User: The target is an ABM domain-containing protein from Oscillospiraceae.

Target sequence: MLLLSVKYTARPGGGEKFVREITDSGILDAVRAEDGCISYDYYFSAESPDTVLLIEKWASPEQQEAHIQSAHMAELMNIKEKYILNTAVEKVVL

Starting nanobody, numbered sequentially: DVQLQASGGGSVQAGGSLRLSCVASQNINDNYLAGWYRQVPGSQRERVALIYKDVTKYAGSVEGRFTISRDNAKNSIYLQMNNLKPEDSAVYYCRALLSRAYWGQGTQVTVSS

The predicted pose of the binder on its target:
Amino acid sequence: MLLLSVKYTARPGGGEKFVREITDSGILDAVRAEDGCISYDYYFSAESPDTVLLIEKWASPEQQEAHIQSAHMAELMNIKEKYILNTAVEKVVL
Amino acid sequence: DVQLQASGGGSVQAGGSLRLSCVASQNINDNYLAGWYRQVPGSQRERVALIYKDVTKYAGSVEGRFTISRDNAKNSIYLQMNNLKPEDSAVYYCRALLSRAYWGQGTQVTVSS
């Protein structure tokens, strides 16, 4: 099982807009429907809504790799460019 | 570029049915997120239904009345709309997400009481 912790630093006022656009576009529902997606959840920092944490759980690294290659993730990257200044990723094999 | 052609709109009395169609100019298979949105003047577009592989999701206001489906051989998605209500009146847009989002031009649905 693969766990990813993804920390986004958004432009001022961009954290909530980023998550809203991903949700409204249907990308979040599509990711959660992918083979091997156990969970895929966004959180806001208590100190700032412009610090966004994403916790992903995947059944295998191969399924997480297929996820990265999906068409809806290409669109997510376009949305990310609008709002996100920095991305930090940590991976843990469980 | 991908072009989406939406059709099937029209006028119907409350309780009636309509079937919307959306044809893509190129392949939109199960690996691509597709859906239907609607908009009344002065409001934001709202998501009505989406389909990805064998998973479908619906807005709460249409669940149980509308059914989204896909025909990969015809590069098409459909929206079967049953038990229509006046509040369902809107312009309906199809959307397909390939390398980016593509939208149809819209088809008007008008439901009279």

Model: The complexes are computer models, so structures and binding outcomes alike are predictions rather than measurements.

User: What happens if the nanobody changes Y to T at position 52 and A to V at position 101?

Model: Y52, in CDR2, packs against the target's A30 and H72, while A101, in CDR3, grazes E75. Predicted binding is much weaker than for the starting design, which remains the reference. The variant has no reliable pose. Losing the ring may matter, but the two effects cannot be separated.

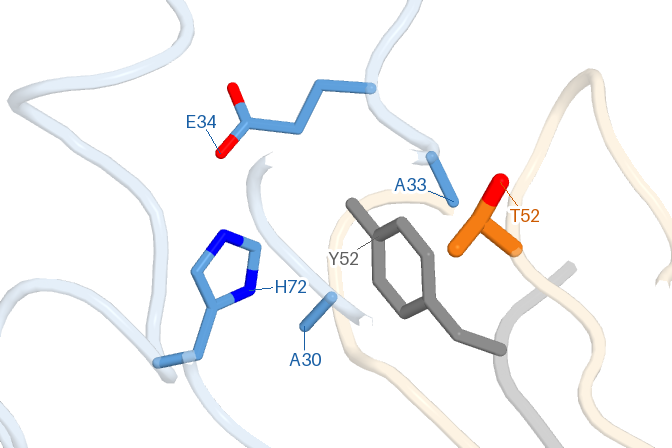
Y to T at position 52 near A30, A33, E34 and H72, with the old side chain gray, the new one orange and target residues blue. Only one of the repeated predictions is pictured each time, with dashes for its possible hydrogen bonds; the discussion ignores those that don't recur across predictions.

User: And Y to G at position 32?

Model: Y32, in CDR1, rests on the target's A71. This substitution is predicted to impair binding severely, and the model cannot place the nanobody with confidence. Glycine removes the side chain entirely and may make the loop too flexible.

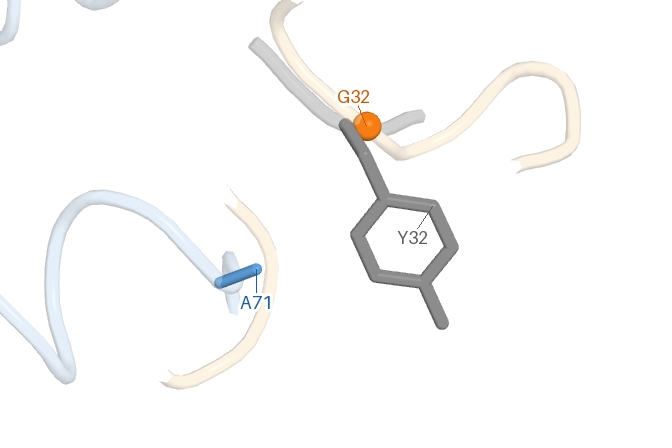
Y to G at position 32, beside the target's A71.

User: How about L to M at position 97?

Model: L97, in CDR3, sits against the target's I27, H72 and E75. Methionine is expected to reduce affinity sharply. No dependable pose emerges, but a longer, more flexible chain may fit this spot poorly despite being hydrophobic.

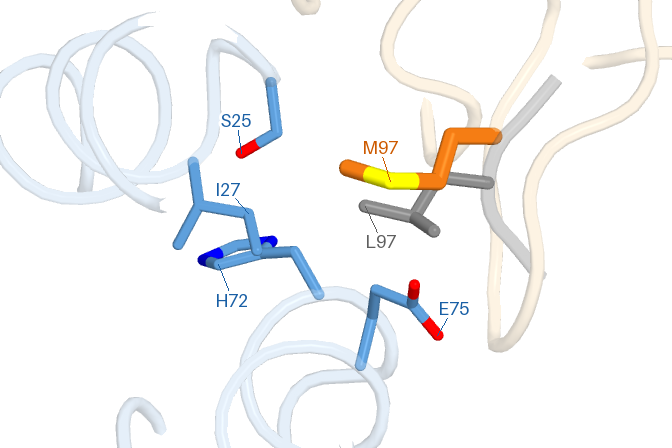
L to M at position 97, with the target's S25, I27, H72 and E75.

User: What about Y to F at position 32 with K to Y at position 53?

Model: Y32 contacts the target's A71, and K53, in CDR2, just reaches D35. Predicted binding is far weaker, with an uncertain pose. The variant gives up both a hydroxyl and a positive charge near an aspartate, and either loss could contribute.

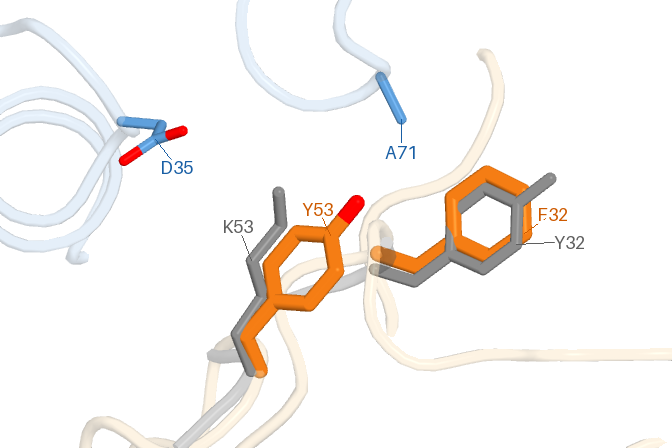
Y to F at position 32 and K to Y at position 53, with the target's A71 and D35.

User: Suppose Y goes to S at position 32 and L to R at position 97?

Model: The tyrosine lies on the target's A71, and the leucine on I27, H72 and E75. Together the substitutions are predicted to impair binding greatly, leaving no trustworthy pose. Arginine may be too long for position 97, although serine could share the blame.

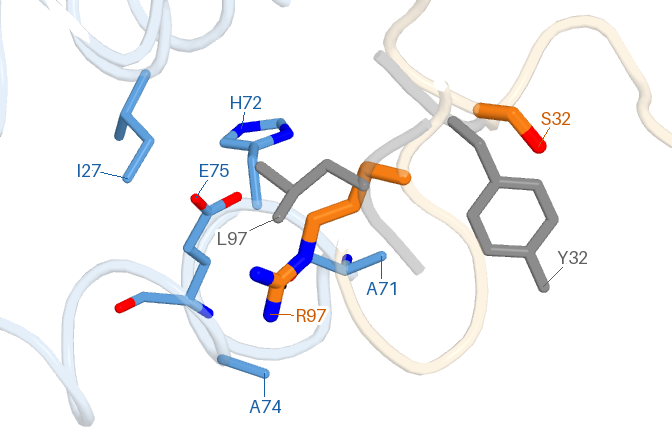
Y to S at position 32 and L to R at position 97, near the target's I27, A71, H72 and E75.

User: What about K to R at position 53 and V to L at position 55?

Model: K53 has only slight contact with the target's D35, and V55, also in CDR2, packs against A33. This pair is expected to enhance affinity greatly, and the variant becomes the reference. R53 forms a salt bridge with D35, while L55 covers D29 as well as A33. In the nanobody's framework, R47 gains a hydrogen bond to the backbone of D24, and Y37 loses its bonds to the D24 and S25 backbone. Extra reach plausibly helps at both substituted positions, though neither is tested alone.

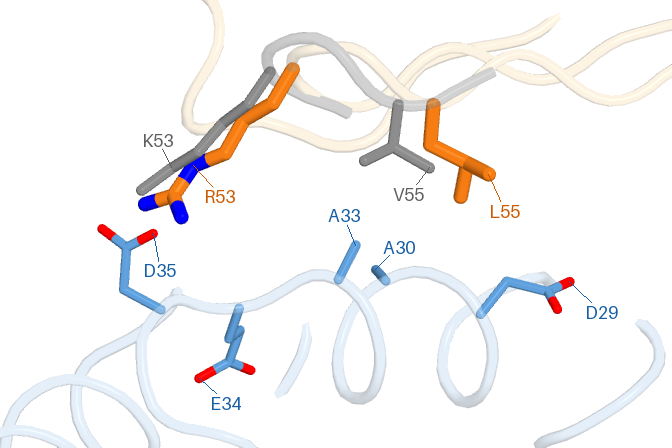
K to R at position 53 and V to L at position 55, near the target's D29, A33 and D35.

User: From there, what does L to F at position 55 do?

Model: L55 lies against the target's D29 and A33. With phenylalanine, predicted binding is much weaker. The ring touches the same residues, so the contacts do not explain the drop; its rigid bulk may suit the helix surface less well.

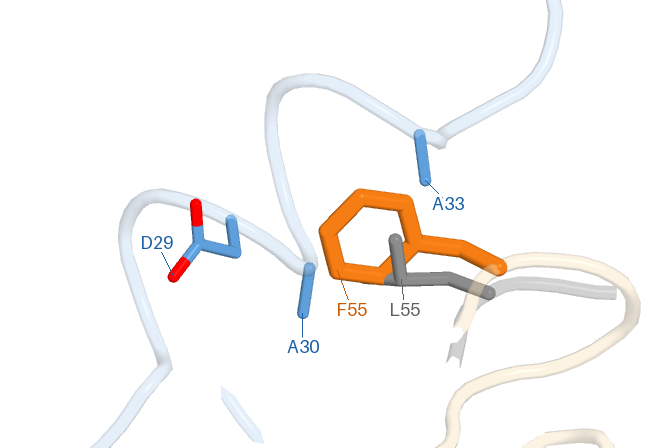
L to F at position 55, with the target's D29, A30 and A33.

User: And Y to F at position 32 with Y to A at position 52?

Model: In the reference, Y32 meets the target's A71, and Y52 spans A30, A33 and H72. The combination is expected to reduce affinity heavily and yields no convincing pose. Alanine probably cannot bridge those residues, but its effect is not isolated.

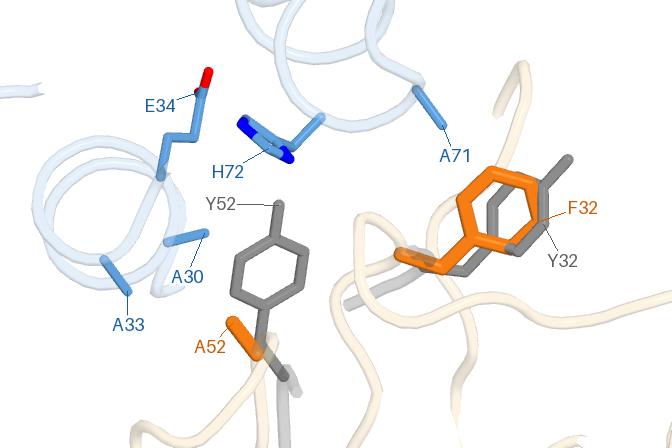
Y to F at position 32 and Y to A at position 52, near the target's A30, A33, A71 and H72.

User: How about L to I at position 55 and R to G at position 95?

Model: L55 packs against the target's D29 and A33, and R95, in CDR3, hydrogen-bonds to the backbone of S25. Predicted binding is far weaker, and the placement is unreliable. Glycine cannot supply that side-chain bond, and isoleucine branches closer to the backbone than leucine; either might hurt.

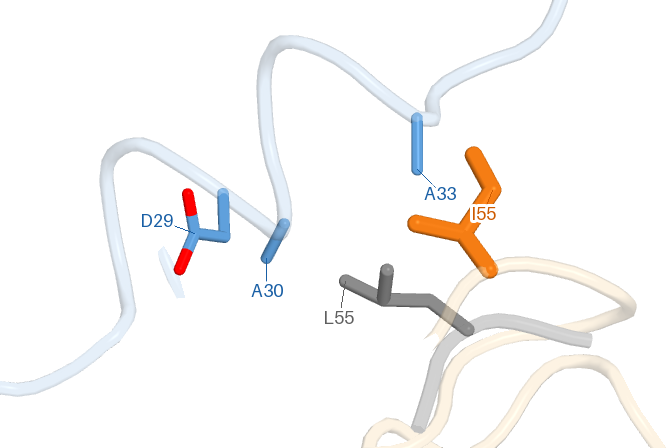
L to I at position 55, with the target's D29, A30 and A33.

User: What about Y to N at position 32 and R to Y at position 95?

Model: Y32 rests on the target's A71, while R95 bonds to the S25 backbone. The pair is predicted to improve binding, so this variant is the new reference. Y95 keeps the hydrogen bond and also packs against S25, whereas N32 only brushes A71. The bond to the D24 backbone passes from the nanobody's R47 back to Y37. Tyrosine's combination of ring and hydroxyl may help at 95, but the credit cannot be divided.

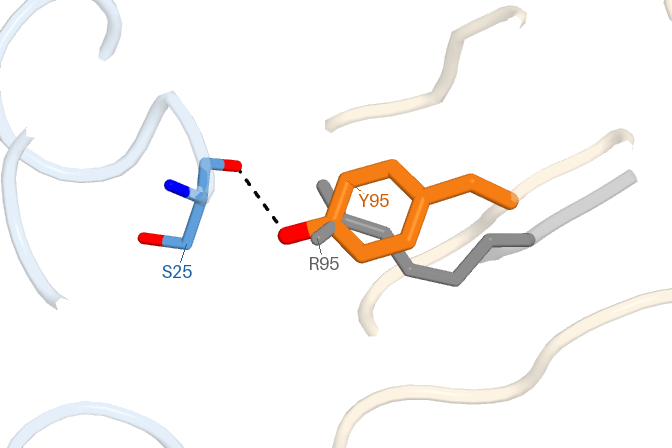
R to Y at position 95, beside the target's S25.

User: Then N to D at position 32?

Model: N32 makes only glancing contact with the target's A71. Aspartate is expected to reduce affinity. That contact is unchanged, so it offers no explanation, but a negative charge may be unwelcome near this acidic target surface.

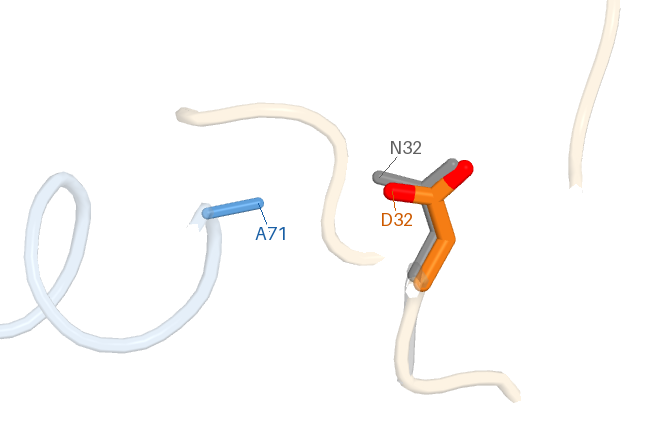
N to D at position 32, beside the target's A71.

User: What about Y to V at position 52 and R to Y at position 100?

Model: Y52 covers the target's A30, A33 and H72, and R100, in CDR3, lightly touches E75 and N78. Predicted binding is much weaker. V52 retains only A30, Y100 packs against N78, and the nanobody's L55 loses D29 and A33. New hydrogen bonds, from R53 to the A33 backbone and between the backbones of the nanobody's S99 and the target's E75, apparently cannot offset the lost packing.

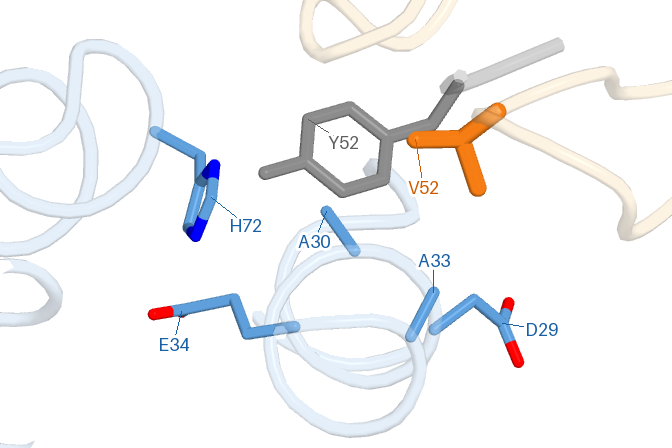
Y to V at position 52, near the target's A30, A33 and H72.

User: And L to V at position 97?

Model: L97 contacts the target's I27, H72 and E75. Valine is predicted to improve binding and joins the reference. It keeps H72 and E75 but gives up I27, which the nanobody's L33 now reaches, while A101 packs against E75. The shorter side chain may let its neighbors settle closer, consistent with methionine's poor result.

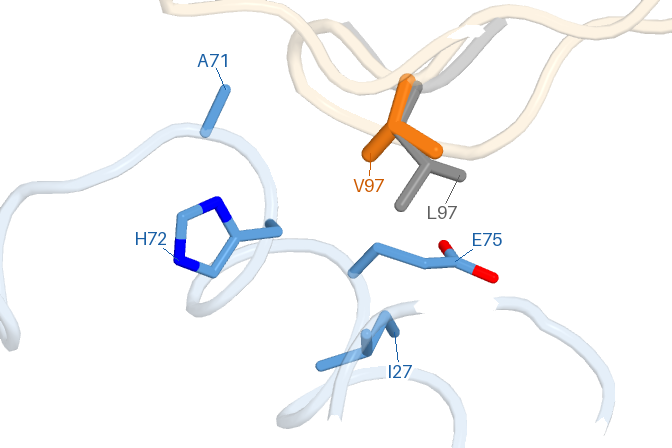
L to V at position 97, with the target's I27, A71, H72 and E75.

User: What does Y to V at position 52 do alone?

Model: Y52 now touches the target's A30, A33, E34 and H72. Predicted binding is weaker with valine, which reaches only A30. This isolates position 52 and suggests that the large ring is valuable because it spans two target helices.

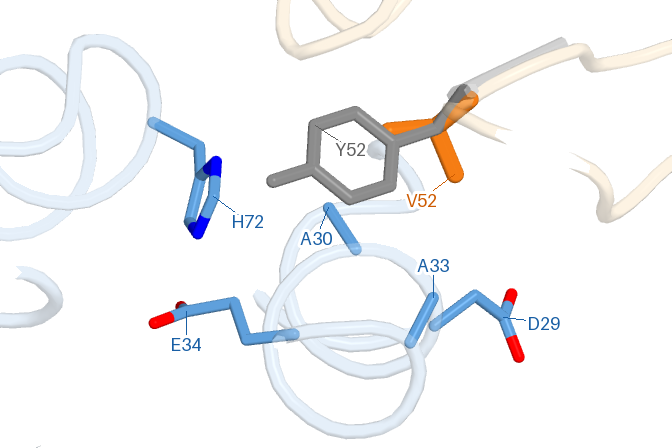
Y to V at position 52, near the target's A30, A33, E34 and H72.

User: How about K to I at position 57?

Model: K57, in CDR2, packs against the target's D29 and forms a salt bridge with it. Predicted binding is essentially unchanged, and the reference keeps lysine. Isoleucine preserves the packing without the charge, suggesting that this salt bridge adds little.

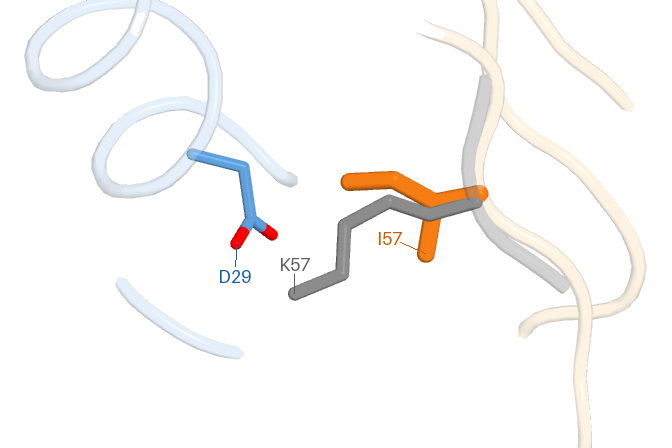
K to I at position 57, beside the target's D29.

User: What about L to F at position 50 and L to Y at position 55?

Model: L50, in CDR2, skims the target's S25, G26 and D29, while L55 packs against D29 and A33. These substitutions are predicted to impair binding substantially. F50 packs against D29, and Y55 keeps only A33. Elsewhere on the nanobody, Y37 loses its bond to the S25 backbone, and K57 and Y95 lose packing on D29 and S25, respectively. The added rings may crowd the interface.

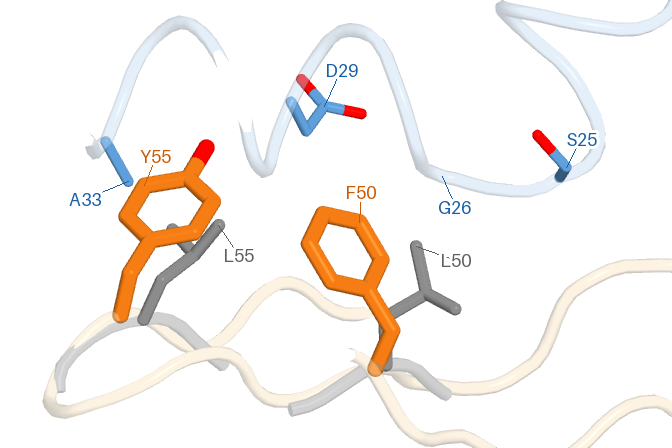
L to F at position 50 and L to Y at position 55, with the target's S25, G26, D29 and A33.

User: And L to F at position 33 with R to L at position 100?

Model: L33, in CDR1, nestles against the target's G26, I27 and A30, and R100 grazes E75 and N78. Affinity is expected to fall sharply, and the pose is unresolved. Phenylalanine may be too bulky there, or the lost charge near E75 may matter.

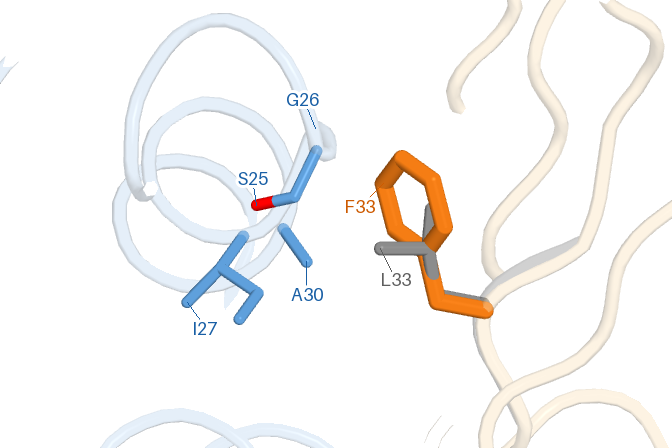
L to F at position 33, overlaid on the reference pose, with the target's S25, G26, I27 and A30.

User: Which design is best overall?

Model: It carries Y to N at position 32, K to R at 53, V to L at 55, R to Y at 95 and L to V at 97. Its predicted binding is far stronger than the starting design's, with a confidently modeled interface.

Final sequence: DVQLQASGGGSVQAGGSLRLSCVASQNINDNNLAGWYRQVPGSQRERVALIYRDLTKYAGSVEGRFTISRDNAKNSIYLQMNNLKPEDSAVYYCYAVLSRAYWGQGTQVTVSS

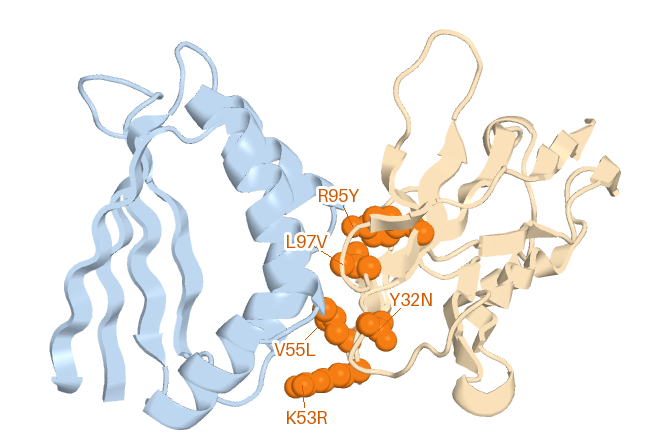
The final complex, with the target pale blue, the nanobody pale orange and side chains that differ from the start as orange spheres.

User: What does this target want from a binder?

Model: The predictions favor closely fitted packing on its helices, supported by polar contacts. On the nanobody, that means a large ring at 52 spanning the target's A30, A33, E34 and H72, leucine at 55 against D29 and A33, and compact valine at 97 against H72 and E75. L33 covers G26, I27 and A30, and A101 meets E75.

The nanobody's Y37, R47 and Y95 hydrogen-bond to the target backbone from T23 to S25, while R47 and R53 pair with D29 and D35. Position 57 accepts lysine or isoleucine. The support for R53, Y95 and N32 comes partly or wholly from paired substitutions, so their individual value is uncertain.

The predictions disfavor glycine or aspartate at 32, small side chains at 52, aromatic rings at 55 and long, flexible chains at 97. Added bulk at 33 or 50 and removal of the charge at 100 also look risky, though these appear only alongside other substitutions.